# Changes to a minibinder against a Rhizoctonia solani NmrA-like protein

The target is an NmrA-like domain-containing protein from Rhizoctonia solani.

Target sequence: MSTKTVALAGANGYVGKAFAKEFLQQGLDLRILTRGESINSAPLQEFKSKGASLHAISYDDEASIVKALQGVDVVVSTVAGTALVSAQVPLIKAAKAAA

Starting binder, the initial reference: DKSKAELEIALIPSKVLKRKGLGKNLSIEIIDIEDVKDNEELVKKYKKLSSGLVVFIINIKNGKITPIIVKFNN

Here is the predicted structure of the unmutated complex.
């Protein structure tokens, strides 16, 4: 049985919560990428209780992101535009390295 | 076929964004897949986005990046 794996960054945000809920409802293998200080937040713990896995990453540590992306089919990033350089660019670089 | 399944997954974010309760306050622009070949150009274009977000969908297997611009209607 081939289940597709989606990594989601920004799951605590307004849009990201909606994506996380839908990915779980669709039966996908959901990996939530989050900074370590956010991992115990109530929304992420609720997603974990519903089947998501939580993966701590550092946007200053490409290897931490690449490790979290092993076996991932699709990455979805919903971080704010003000974090484009600090988060989105590292995610894109890590996704290319994980391929 | 993995490419078909990955395409179906890539459509989920746009479907969620257009959902009536969520999409009521949003304006959505989907960037053509061909326009994402130059990540540095994409970053320059969206660097000044101050009132919204860019959703990136990244296909790991082929490296394709699909940006979706989300603006809040105020």
């Amino acid at each position: 049985m081939s289940t597709k794996t989606v990594a989601l960054a920004g799951a605590n945000g307004y849009v990201g919560k909606a994506f996380a809920k839908e990915f779980l409802q669709q039966g996908l293998d959901l990996r939530i990428l989050t900074r370590g200080e956010s991992i115990n937040s109530a929304p992420l713990q609720e997603f974990k209780s519903k089947g998501a896995s939580l993966h701590a990453i550092s946007y200053d540590d490409e290897a931490s992101i690449v490790k979290a992306l092993q076996g991932v089919d699709v990455v979805v990033s919903t971080v704010a535009g003000t974090a484009l350089v600090s988060a989105q660019v590292p995610l894109i670089k890590a996704a290319k390295a994980a391929a | 076929d993995k490419s078909k399944a990955e395409l179906e997954i890539a459509l989920i974010p746009s479907k969620v964004l257009k959902r009536k309760g969520l999409g009521k306050n949003l304006s959505i622009e989907i960037i053509d897949i061909e326009d994402v070949k130059d990540n540095e150009e994409l970053v320059k274009k969206y660097k000044k986005l101050s009132s919204g977000l860019v959703v990136f969908i990244i296909n790991i297997k082929n490296g394709k990046i699909t940006p979706i611009i989300v603006k809040f209607n105020n």

All complexes here are models, and the binding outcomes drawn from them are predictions, not measurements.

## Variant 1: L53->A

Binder L53, in strand 2, rests against target V15 and T78. With alanine there, computed binding goes down sharply. The binder no longer settles into a reliable position, suggesting that leucine's hydrophobic bulk helps anchor it.

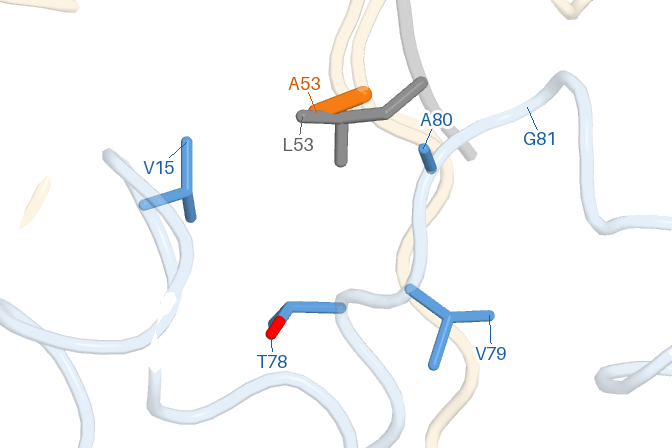
L53->A near target V15, T78 and A80, with the old side chain gray, the new one orange and target residues blue. Only one of the repeated predictions is pictured each time, with dashes for its possible hydrogen bonds; the text follows the consensus of the predictions, so the two can differ.

## Variant 2: P13->S and N39->D

Binder P13, in helix 1, touches target F19 and V76, while N39 in helix 2 grazes target I92 and K96. The pair is expected to enhance affinity and becomes the reference. S13 keeps the F19 contact, and D39 meets target V89 and forms a salt bridge with K93. Charge pairing may help, as may removing a helix-straining proline, but their effects cannot be separated.

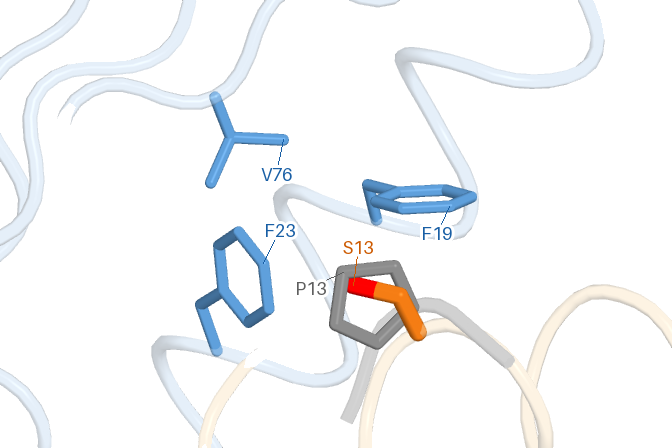
P13->S beside target F19, F23 and V76.

## Variant 3: K15->E and V55->M

Binder K15, in helix 1, brushes target E22 and Q26; V55 in strand 2 lies against target F19 and T78. This variant is a poorer predicted binder and is dropped. E15 has no lasting contact, and M55 keeps valine's partners. Repulsion from target E22 or the loss of a strand-favoring valine could be responsible.

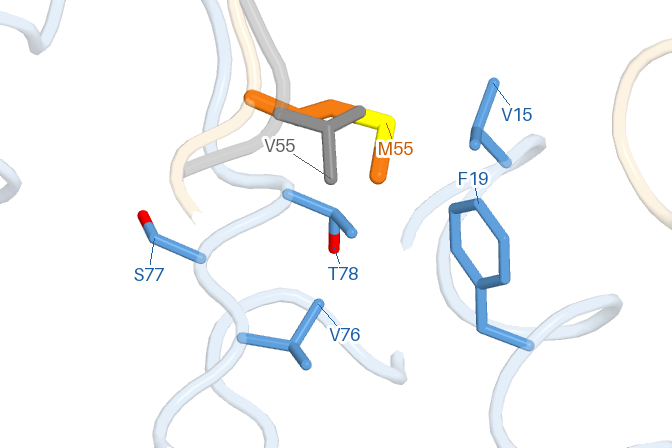
V55->M near target V15, F19 and T78.

## Variant 4: K20->L and K71->H

Binder K20 lies against target Y14 and A18 from helix 1, whereas K71 in strand 3 makes no persistent target contact. The modelled interaction gets stronger, making this the reference. L20 adds target V15 to lysine's partners, and H71 stays off the interface. Leucine plausibly suits this nonpolar patch better, although neither change is tested alone.

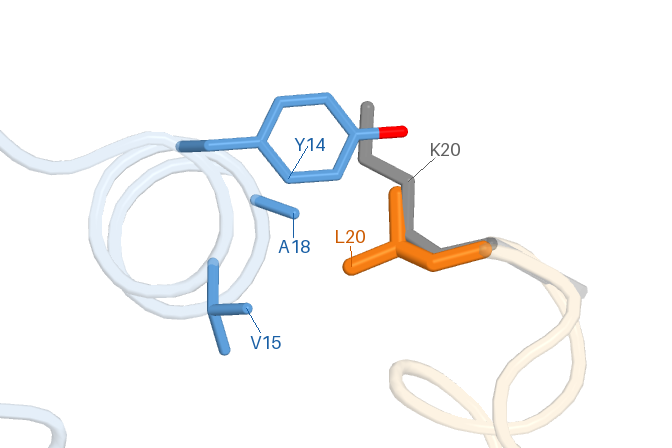
K20->L beside target Y14, V15 and A18.

## Variant 5: K47->W and I58->V

Binder K47, in helix 2, skims target L84. I58 in strand 2 shares a backbone hydrogen bond with target V75 and touches V75, I92 and A95. Together the changes are predicted to be neutral, and the reference stands. W47 rests on target G81 and L84, while V58 retains the hydrogen bond but nestles only against A95. The gain and loss may cancel.

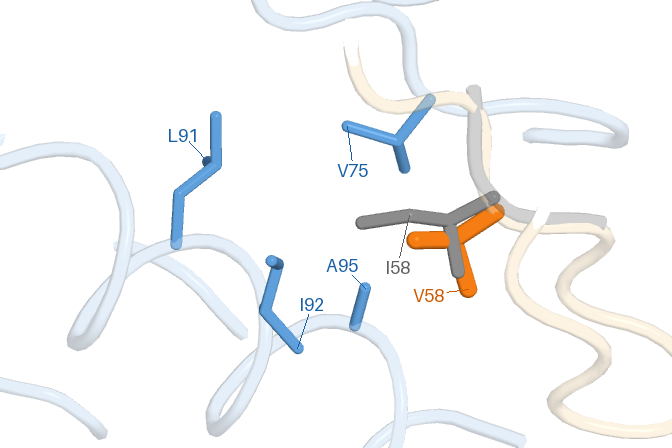
I58->V near target V75, I92 and A95.

## Variant 6: L17->E and L42->P

Binder L17, in helix 1, touches target F19, and L42 in helix 2 lightly meets target V89 and I92. The combination is predicted to be strongly deleterious and is discarded. Neither new residue holds a target contact. A charge beside an aromatic patch and a proline within a helix are both plausible liabilities.

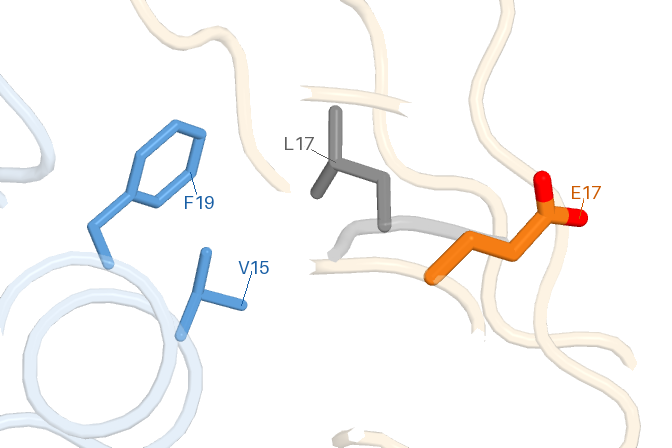
L17->E near target V15 and F19.

## Variant 7: T66->I

Binder T66, in strand 3, has no consistent contact with the target. Computed binding goes up with isoleucine, and the change is carried forward. I66 also stays off the interface. Elsewhere, binder D39 gains a salt bridge to target K96, while some strand 2 contacts disappear. The effect seems indirect, perhaps through stabilizing the binder's fold.

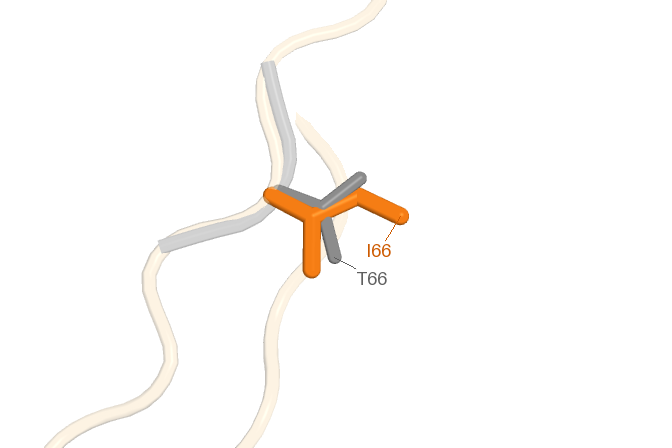
T66->I, with no target residue close enough to draw.

## Variant 8: D39->T and I57->R

Binder D39 touches target I92 and forms salt bridges with K93 and K96; I57 in strand 2 sits against target V76. These changes are expected to reduce affinity and are not kept. T39 remains in contact but lacks the salt bridges, and R57 only grazes target V75 and V76. Lost charge pairing, looser hydrophobic contact or both may be the cause.

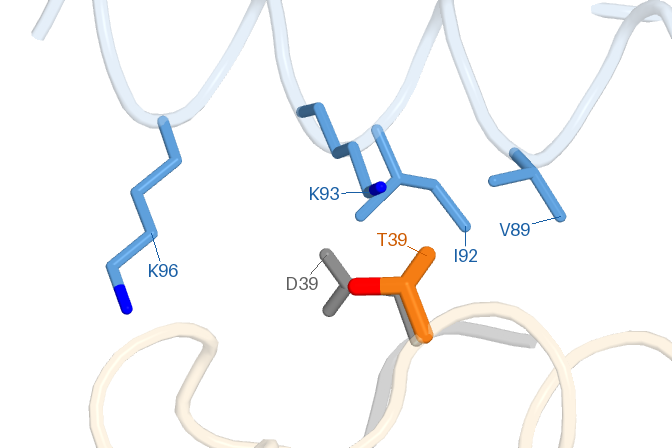
D39->T near target V89, I92, K93 and K96.

## Variant 9: E6->Y

Binder E6, in helix 1, makes only glancing contact with target V74. Tyrosine gives a much poorer predicted binder, so the reference is unchanged. Y6 grazes V74 in the same way, while binder K44 and K47 lose contacts in helix 2. The local contacts do not explain so large an effect.

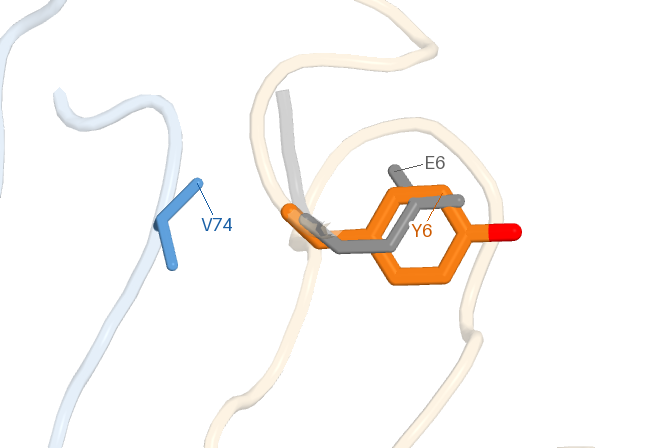
E6->Y beside target V74.

## Variant 10: L20->I and I60->V

Binder L20 covers target Y14, V15 and A18. Loop residue I60 sits among target L69, V72, V75, A98 and A99, with a backbone hydrogen bond to D73. The modelled interaction gets far weaker, and the pair is rejected. I20 reaches only V15; V60 keeps the hydrogen bond and touches D73 but loses L69, V75 and A99. Shape and reach probably matter at one or both sites.

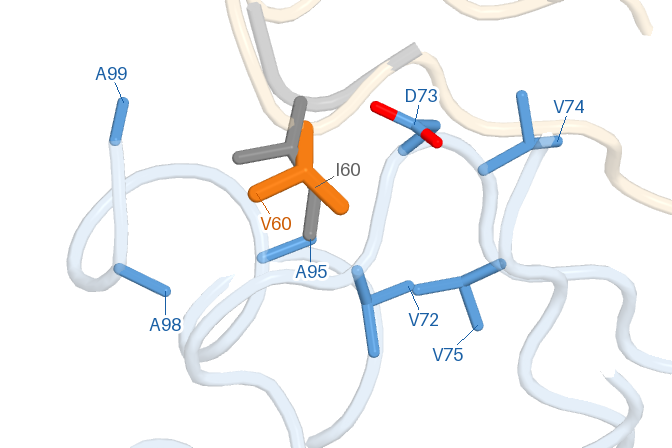
I60->V near target V72, D73, V75, A98 and A99.

## Variant 11: E6->D

This change shortens binder E6, which skims target V74, while preserving its charge. Computed binding falls steeply, and glutamate stays. D6 still skims V74, so the contacts again offer little explanation. With tyrosine also disfavored, glutamate's combination of length, charge and helix preference may be what counts.

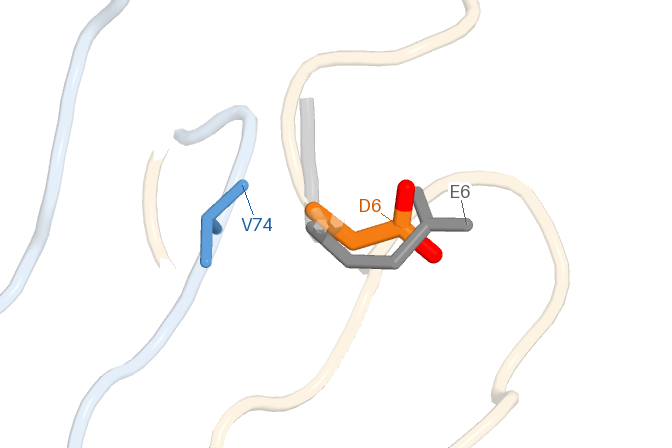
E6->D beside target V74.

## Variant 12: A5->W and I57->T

Binder A5, in helix 1, touches target K4, and I57 lies against target V76. The pair is expected to reduce affinity greatly and is set aside. W5 reaches target K4 and D73, while T57 only brushes V74, V75 and V76. Tryptophan may crowd its site, or threonine, like arginine earlier, may be too polar for V76.

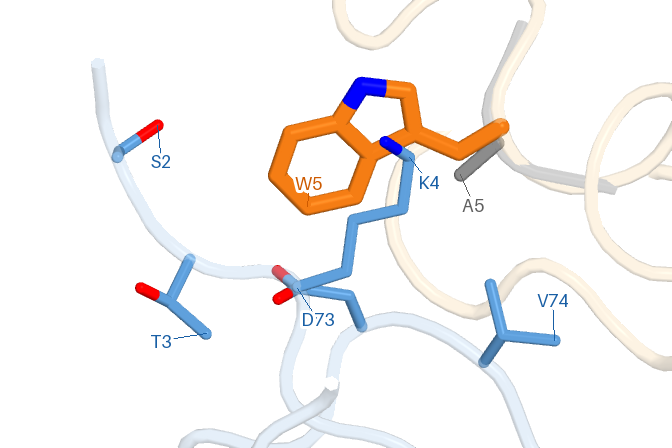
A5->W near target T3, K4 and D73.

## Variant 13: N59->D

Binder N59, in strand 2, lightly touches target D73 and V74. Predicted binding is essentially unchanged, and the reference keeps asparagine. D59 makes the same faint contacts, perhaps too loosely for the like charge of D73 to matter.

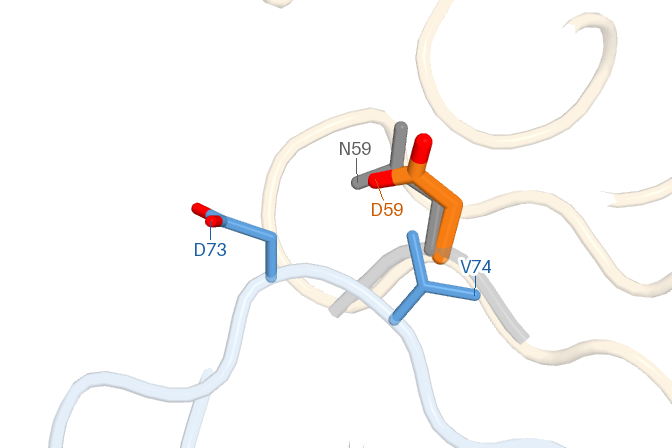
N59->D beside target D73 and V74.

## Variant 14: S13->W and E40->Y

Binder S13 meets target F19, and E40 in helix 2 meets target V89. The result is a far poorer predicted binder, which is not retained. W13 still touches F19, but Y40 has no lasting partner, and binder K2 and A5 lose their hold on the target. Tryptophan's bulk may displace helix 1, though the tyrosine could also contribute.

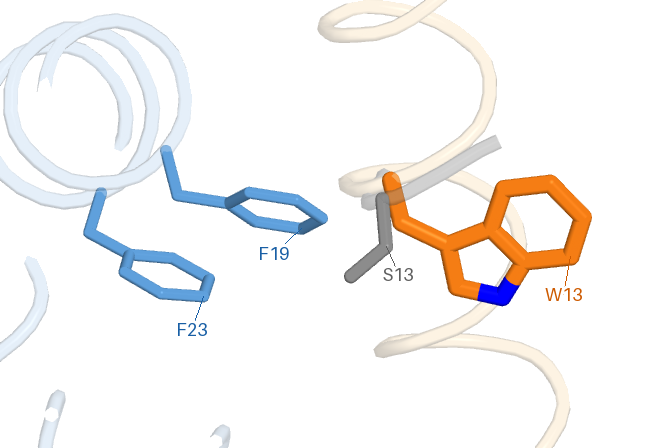
S13->W near target F19 and F23.

## Variant 15: V43->A and G52->S

Binder V43, in helix 2, sits against target V85, Q88 and V89; loop residue G52 shares a backbone hydrogen bond with target G81. The changes are predicted to be deleterious, leaving the reference in place. A43 merely grazes target L84 and V85, and S52 loses the hydrogen bond. Alanine may be too small, or the loop may need glycine's flexibility.

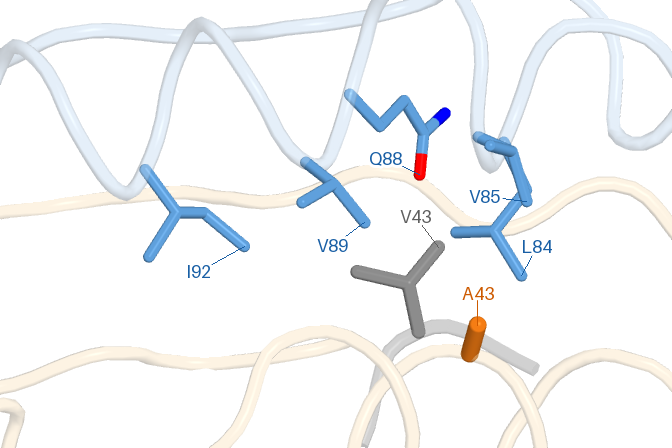
V43->A near target L84, V85, Q88 and V89.

## Variant 16: I9->R and S13->Q

In helix 1, binder I9 nestles among target V6, F23, L28 and V74, and S13 touches target F19. The modelled interaction weakens greatly, and neither change is kept. Both new residues lose steady contact, as do binder K2 and A5. Long polar side chains probably fit this hydrophobic face badly.

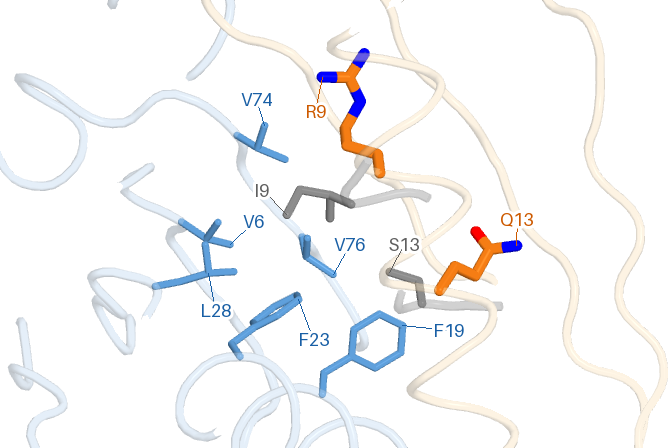
I9->R and S13->Q near target V6, F19, F23, L28 and V74.

## Variant 17: L17->M and I33->H

Binder L17 touches target F19, and loop residue I33 touches target K96. Computed binding goes down markedly, so the pair is dropped. M17 and H33 keep those partners, while binder V43 loses target Q88 and K47 loses its hydrogen bond to target G81. These modest shifts do not clearly explain the decline.

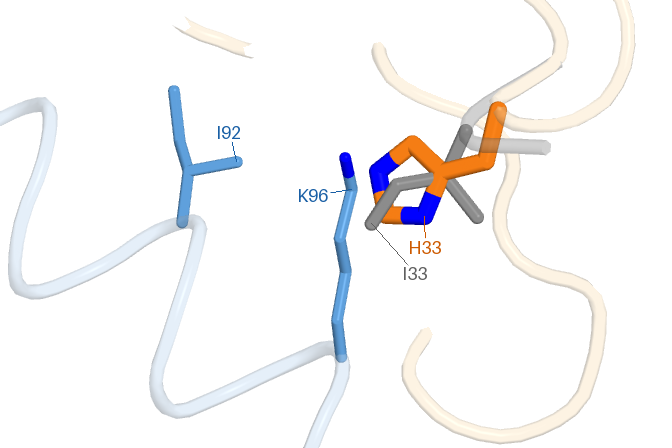
I33->H near target I92 and K96.

## Final design

The best design is variant 7, a far better predicted binder than the start. It carries P13->S, K20->L, N39->D, T66->I and K71->H.

Final sequence: DKSKAELEIALISSKVLKRLGLGKNLSIEIIDIEDVKDDEELVKKYKKLSSGLVVFIINIKNGKIIPIIVHFNN

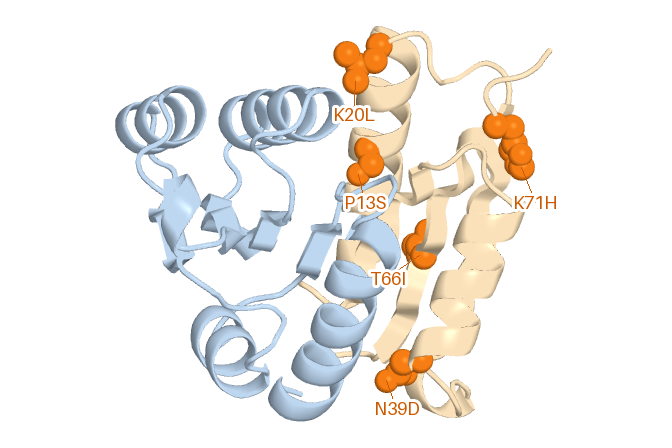
The final complex, with the target pale blue, the binder pale orange and side chains that differ from the start as orange spheres.

## What this target wants

The predictions favor a binder strand that pairs with the target's backbone: binder F56 with target S77 and I58 with V75, flanked by G52 with G81 and I60 with D73. Hydrophobic side chains accompany this pairing. Binder L53 has the clearest support, while the evidence for V55, I57 and I60 comes from paired changes.

On helix 1, the models favor nonpolar I9, L17 and L20 against the target surface around Y14, V15, F19 and F23, with a small residue at binder position 13. On helix 2, they favor V43 against target V85 and V89, and an acidic residue at 39 facing target K93 and K96. These preferences also rest on paired changes. Single changes support binder E6 and I66 despite little or no target contact.

The predictions argue against shrinking hydrophobic anchors, putting charged or polar groups in their place, adding bulk at position 13 or placing proline within a helix. Even conservative changes can carry a large predicted cost.